Student: The target is an outer membrane beta-barrel domain-containing protein from Bacteroidota, possibly just one domain of it. Its sequence is: MKKVIYTLILFAFLSLGNEALAQGYNTGIGLRAGSGNGLTVKHFISQKAALEGILYTRWRGLIVGGLYEVHNDIREVQGLQWFYGGGAHLGTWNANRGNTPWGEPNRSYTVFGLDAIIGLDYKFQDAPVNLSLDYKPAFNFSGYNGWWGDEVALSIRFTF

The starting design, a 93-residue minibinder with three helices, is: GLNEDLARFKRRKRAEFFRELRRLLRRIARRGGRSPREDIREIIRFIERFAERFIRELKRRLRRMIRRLRRNRGNPENRILIIVLEIILDILD

Computed backbone of the complex, before any changes:
Amino acid sequence: MKKVIYTLILFAFLSLGNEALAQGYNTGIGLRAGSGNGLTVKHFISQKAALEGILYTRWRGLIVGGLYEVHNDIREVQGLQWFYGGGAHLGTWNANRGNTPWGEPNRSYTVFGLDAIIGLDYKFQDAPVNLSLDYKPAFNFSGYNGWWGDEVALSIRFTF
Amino acid sequence: GLNEDLARFKRRKRAEFFRELRRLLRRIARRGGRSPREDIREIIRFIERFAERFIRELKRRLRRMIRRLRRNRGNPENRILIIVLEIILDILD
Repeated sequence: MKKVIYTLILFAFLSLGNEALAQGYNTGIGLRAGSGNGLTVKHFISQKAALEGILYTRWRGLIVGGLYEVHNDIREVQGLQWFYGGGAHLGTWNANRGNTPWGEPNRSYTVFGLDAIIGLDYKFQDAPVNLSLDYKPAFNFSGYNGWWGDEVALSIRFTF
Repeated sequence: GLNEDLARFKRRKRAEFFRELRRLLRRIARRGGRSPREDIREIIRFIERFAERFIRELKRRLRRMIRRLRRNRGNPENRILIIVLEIILDILD
């Protein structure tokens, strides 16, 4: 597990963005905590657009998501942006371990869906640190038909 | 500042990675590729060892950043940064 994480961090670090495309950083990797907890990577592909990957646990399962985000400056605060976007997710829960309040007890699930996201993103001017707060409603179409309207999280990222 | 130090670190480590990888690939090519599975495993082990060294070096830099910030703890921003950087170090441990 550690070797895989270290290798992923290395490749994210070696993987190239240009010098500071937007928000004062090109790539950030860190933790996302809230309704579910896990890892986050955000990478700017242009002045305003970013891709975010998240890998998190909720309800004792595992969820991976990908998001396309558009960032906008908030003029009153340097380093602060708001963003919105969308994406998709895939989650899995085992019958023996999962605690799925939206589903049946002792049943396995593999769930695919789409997401919307809105949030705030702050980059510290003198440190390689980023914070963000997001609301990410999730709409499920496969494995479970329904939505999760309570997904809120805070992210802390190391930036480069 | 700290962002500039990190940018120089990034450039140096990238150059090191590709220089060492190139040396490894040349060594493999001189042996003639008799065992592709062994060659692939050697590349994977190189990446893993490089990643471990890289993370150790990154942790040392983060600790230095924390020490600098602690010298000026009166600044509220520095207090927040120390907390965040310590969390990042815990992730890497």

Which part of the target is the site?

Tutor: It takes in the helix from Lys2 to Leu14 and the loop after it, the strand around Leu31, the strands and loop from Tyr122 to Val129, and the strand from Ile156 to Phe160. All the structures and binding outcomes here are computed from models, not measured. Each variant is compared with the parent, meaning the best design so far.

Student: What does N3L/L6P/I47A/L92Y do to the binder?

Tutor: The starting design has no reliable placement on the target, so the old residues have no known partners. The predicted effect is negative, and the variant has no reliable placement either. Proline may disturb the first helix, but four replacements share the result.

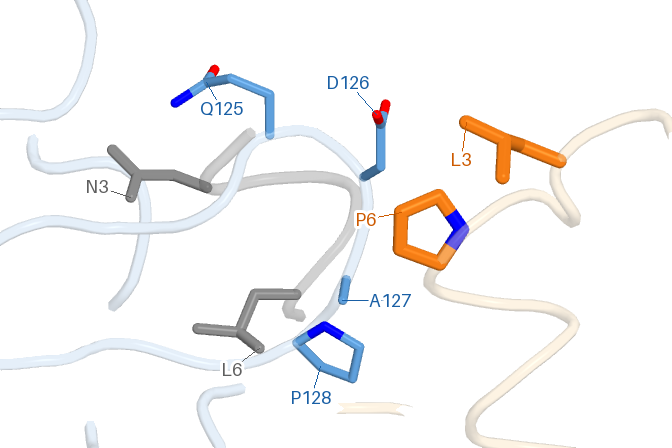
L6P and N3L near target Gln125 to Pro128, with the old binder laid onto the new pose; old side chains are gray, new ones orange and target residues blue. Each close-up shows one of several predicted models, with close polar atoms joined by dashes; the discussion ignores those that don't recur across predictions.

Student: What about R11Y/R14W/F17S/I80Y?

Tutor: Two arginines and a phenylalanine change in the first helix, and an isoleucine in the third. This is predicted to weaken binding. The first helix loses two positive charges, but with neither design firmly placed, no contact explains the result.

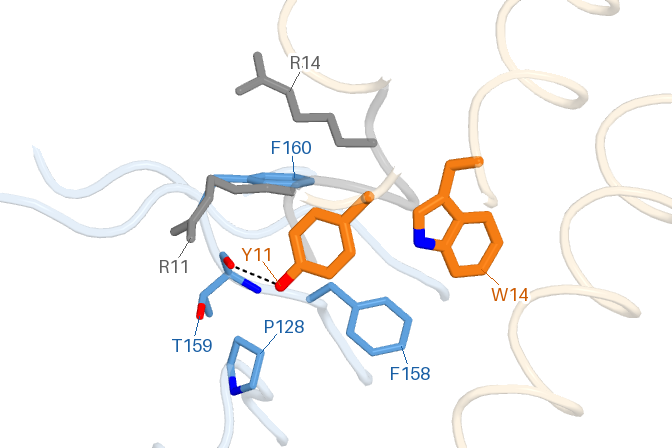
R14W and R11Y near target Pro128, Phe158 and Phe160, with the old binder laid onto the new pose.

Student: And V84A/L85I?

Tutor: In the third helix, Val84 shrinks and Leu85 becomes its isomer. The pair is predicted to be harmless, though no help. The pose is still uncertain, and the parent stays.

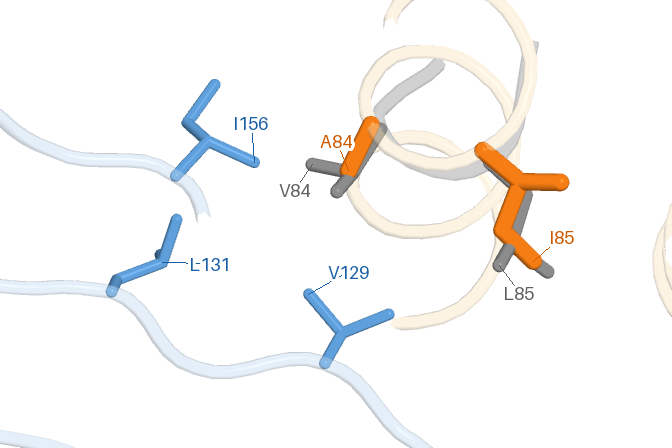
V84A and L85I near target Val129, Leu131 and Ile156.

Student: How does I47V/L62Y/I80L/I88T fare?

Tutor: It replaces four aliphatic residues in the second and third helices, and is predicted to be harmful. Hydroxyl groups at 62 and 88 might be costly if buried, though the model is too unsure to show it.

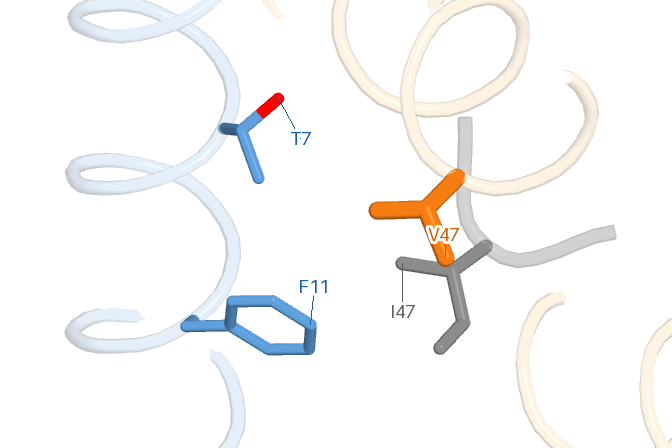
I47V near target Thr7 and Phe11.

Student: What happens with A51V/E52M/I87V?

Tutor: Ala51 grows, Glu52 loses its charge and Ile87 is trimmed. The predicted effect is negative, with no dependable contacts to say why.

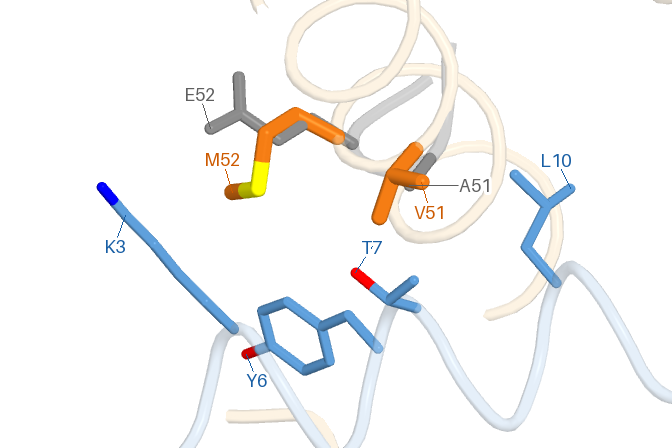
A51V and E52M near target Lys3, Tyr6, Thr7 and Leu10.

Student: And with K10S/I47F/L62F/E77D?

Tutor: Lys10 and Glu77 give way to shorter side chains, while Ile47 and Leu62 become aromatic. The combination is predicted to weaken binding. The pose remains unsettled, so the cause is unknown.

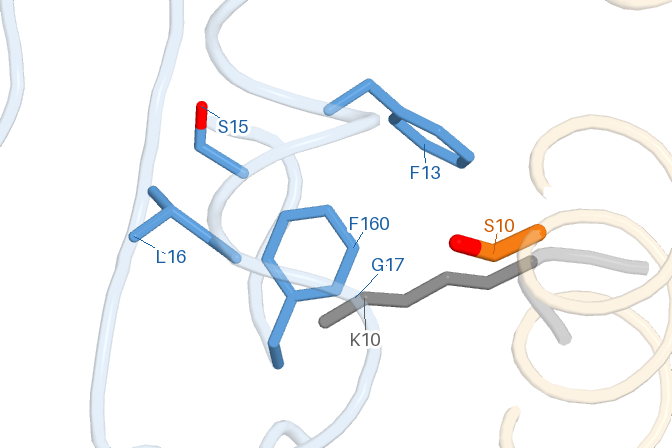
K10S near target Phe13, Ser15, Leu16 and Phe160.

Student: What about K13E/F17L/E52V?

Tutor: The binder's charge at 13 is reversed, Phe17 loses its ring and Glu52 turns hydrophobic. This is predicted to be harmful, again without an interface to interpret.

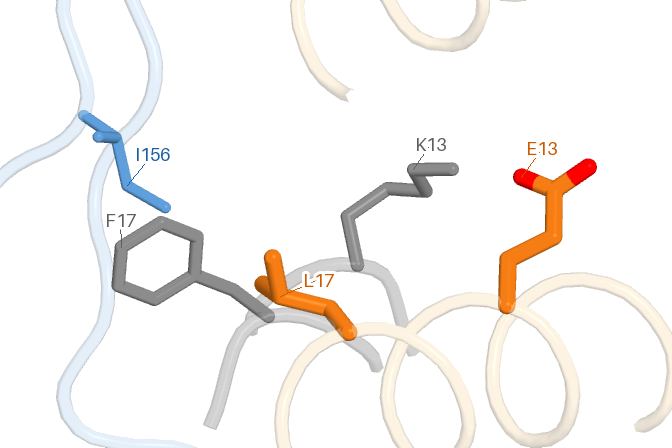
F17L and K13E near target Ile156, with the old binder laid onto the new pose.

Student: How about A51G/L58Q?

Tutor: Both remove nonpolar surface from the second helix. The predicted effect is negative. Glycine tends to loosen helices, which is one possible cause, but the model offers no firm contacts.

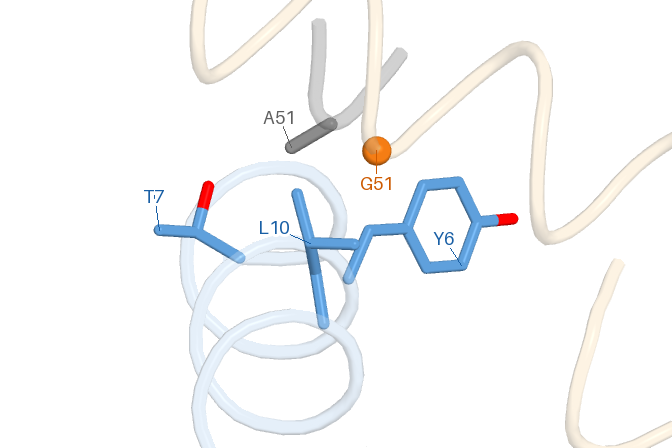
A51G near target Tyr6, Thr7 and Leu10.

Student: What does L2F/A51L/L62F do?

Tutor: It enlarges all three side chains, and is predicted to weaken binding. This added bulk leaves the binder without a definite position.

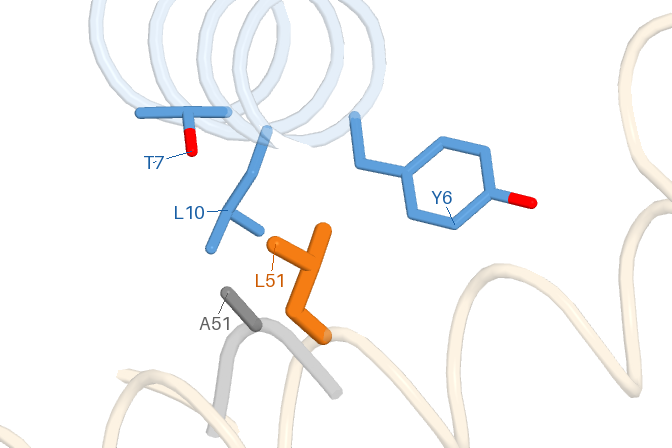
A51L near target Tyr6, Thr7 and Leu10.

Student: And F17M/A51V/V84A?

Tutor: Phe17 becomes a flexible chain, Ala51 gains a branch and Val84 loses one. The set is predicted to be harmful, and the pose stays uncertain. Every variant altering Phe17 or Ala51 has lost ground, though always with other replacements present.

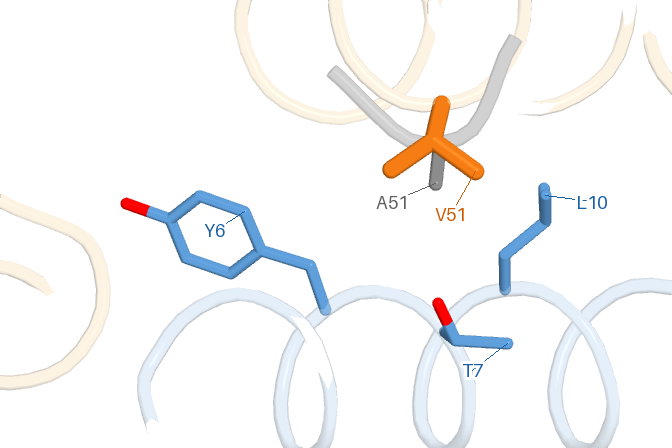
A51V near target Tyr6, Thr7 and Leu10.

Student: What about L2M/I88M?

Tutor: Two branched residues, neither with known partners, become methionines. This is predicted to strengthen binding, and the variant becomes the parent. The binder now has a credible pose: its Met2 rests against target Ala127, and its Met88 lies on Ile156, Arg157 and Phe158. A long, flexible side chain may fit that strand better than isoleucine, although the two replacements cannot be credited separately.

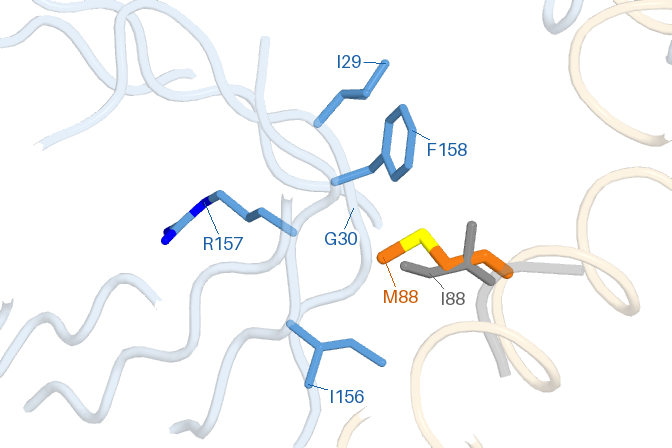
I88M with target Ile29, Gly30, Ile156, Arg157 and Phe158.

Student: How does A7L/L81A/L85F/I91A compare?

Tutor: In the parent, binder Ala7 has no lasting target contact. Leu81 touches target Phe124, Ala127 and Val129, Leu85 touches Val129, and Ile91 sits against Leu31. The predicted effect is positive, so all four are carried forward.

Binder Phe85 now spans target Pro128, Val129 and Phe158. Ala81 keeps only Phe124, Ala91 just grazes Leu31, and Leu7 stays off the target. Binder Glu77 gains contact with Tyr122 and a hydrogen bond to the Gln125 backbone. Met2 moves from Ala127 to Pro128, while Asn3 loses Ala127 and its own bond to Gln125. Plausibly, shrinking residue 81 makes room for a ring one helical turn away, which then covers more nonpolar surface.

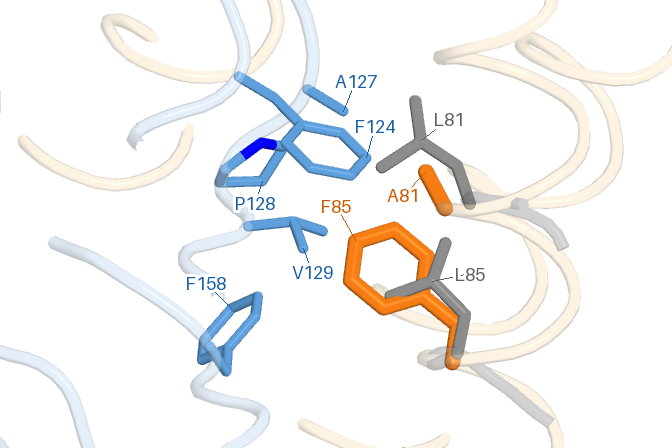
L81A and L85F with target Phe124, Ala127, Pro128, Val129 and Phe158.

Student: What happens with F9I/L69F/A91S?

Tutor: Binder Phe9 lies against target Phe13, while Leu69 only brushes Ala127 and Ala91 only brushes Leu31. The variant is predicted to be very harmful, and the parent stays. The reliable pose disappears altogether. Losing the contact between two aromatic rings may be responsible, but so may crowding at 69 or a polar group at 91.

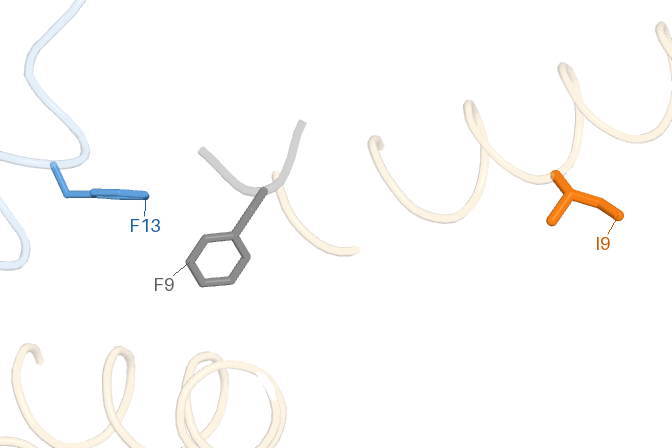
F9I with target Phe13, the variant laid onto the parent's pose.

Student: And with N3S/I55F?

Tutor: Binder Asn3 touches target Pro128, and Ile55 nestles against Tyr6 and Ile9. The pair is predicted to weaken binding, so it is dropped. Ser3 scarcely reaches Pro128, and Phe55 has the same partners as the isoleucine. Binder Leu7 picks up target Asn18, but Ala51 loses Tyr6 and Leu10, and Phe17 loses Leu10. The larger ring may prop the helices apart, though the shorter residue at 3 could also contribute.

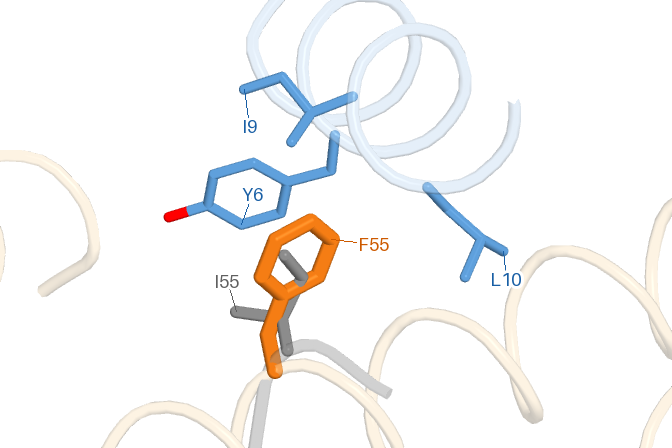
I55F with target Tyr6, Ile9 and Leu10.

Student: What about L62M/P76L/V84W?

Tutor: Binder Leu62 contacts target Phe158, Pro76 has no steady partner, and Val84 touches Val129 and Ile156. The predicted effect is strongly positive, making this the parent.

Trp84 keeps both of the valine's partners, adds Gly30, Leu31, Arg157 and Phe158, and hydrogen-bonds to the Arg157 backbone. Met62 still meets Phe158, and Leu76 has no steady partner either. Elsewhere, binder Met2 gains Asp126, Asn3 bonds to Lys123, and Leu92 reaches Tyr6. Some contacts go: Met65 with Phe158, Ile87 with Ile156, and Met88 with Arg157.

Tryptophan looks like the main contributor, since its broad ring can cover neighboring strands while its NH offers a hydrogen bond. Valine and alanine can do neither, which may be why the earlier exchange between them brought no gain. Still, it never appears alone, and removing Pro76 could also steady the third helix.

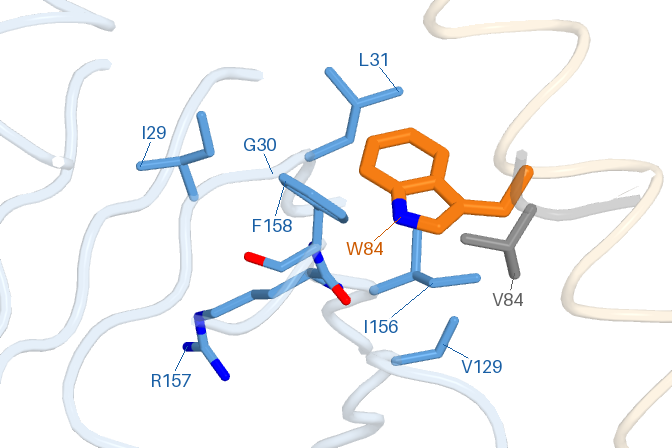
V84W with target Gly30, Leu31, Val129, Ile156, Arg157 and Phe158.

Student: How does L6A/I28L/I47N fare?

Tutor: Binder Leu6 sits among target Phe13, Pro128, Phe158 and Phe160. Ile28 makes no regular target contact, and Ile47 leans on Phe11. The variant is predicted to weaken binding greatly and is not kept.

Ala6 retains only Pro128 and Phe160, and Asn47 trades the Phe11 contact for a hydrogen bond to Thr7. Binder Met2 also loses Asp126, Ala51 loses Leu10, and Leu58 loses Phe13. Probably alanine leaves a gap among the aromatic rings, and one polar bond cannot repay the lost packing, though the replacements' shares are unknown.

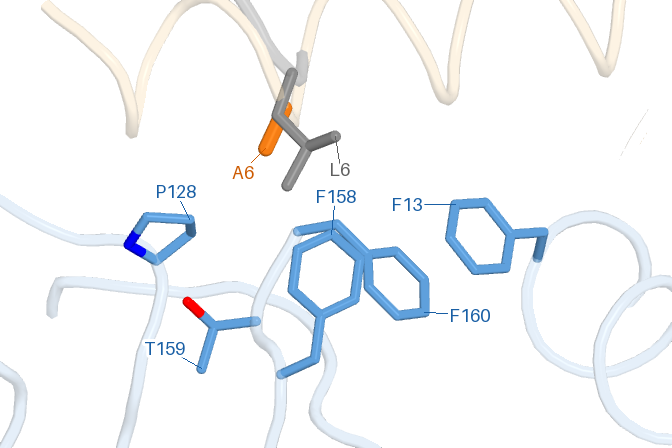
L6A with target Phe13, Pro128, Phe158 and Phe160.

Student: Which design is best overall?

Tutor: The one combining L2M/I88M, A7L/L81A/L85F/I91A and L62M/P76L/V84W. It is predicted to bind far better than the starting design, with a confidently modeled interface. Its sequence is: GMNEDLLRFKRRKRAEFFRELRRLLRRIARRGGRSPREDIREIIRFIERFAERFIRELKRRMRRMIRRLRRNRGNLENRIAIIWFEIMLDALD

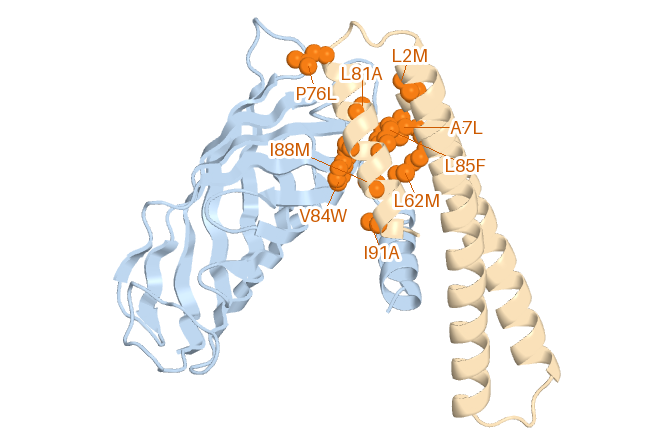
The whole final complex, with the target pale blue, the binder pale orange and side chains that differ from the start as orange spheres.

Student: So what does this target want from a binder?

Tutor: The predictions favor a mostly hydrophobic face that grips the target's helix and strands together. Against the strands around target Val129 and Phe158, they favor tryptophan at binder position 84, phenylalanine at 85 and flexible methionines at 62 and 88, with a small residue at 81. Binder Leu6 bridges the target's helix and strands, reaching both Phe13 and Phe158.

Along the target helix, the favored design keeps aromatic Phe9, Phe17, Phe50 and Phe54, aliphatic Ile47, Ile55 and Leu58, and small Ala51. Polar residues line the edges: binder Asn3 and Glu77 hydrogen-bond to the stretch from target Tyr122 to Asp126, and Arg11 and Arg14 form salt bridges with target Glu19.

The predictions argue against shrinking Leu6, taking the ring from Phe9 or Phe17, enlarging Ala51 or Ile55, and making Ile47 polar or otherwise replacing it. Because every variant carries several replacements, these preferences are inferences from combinations.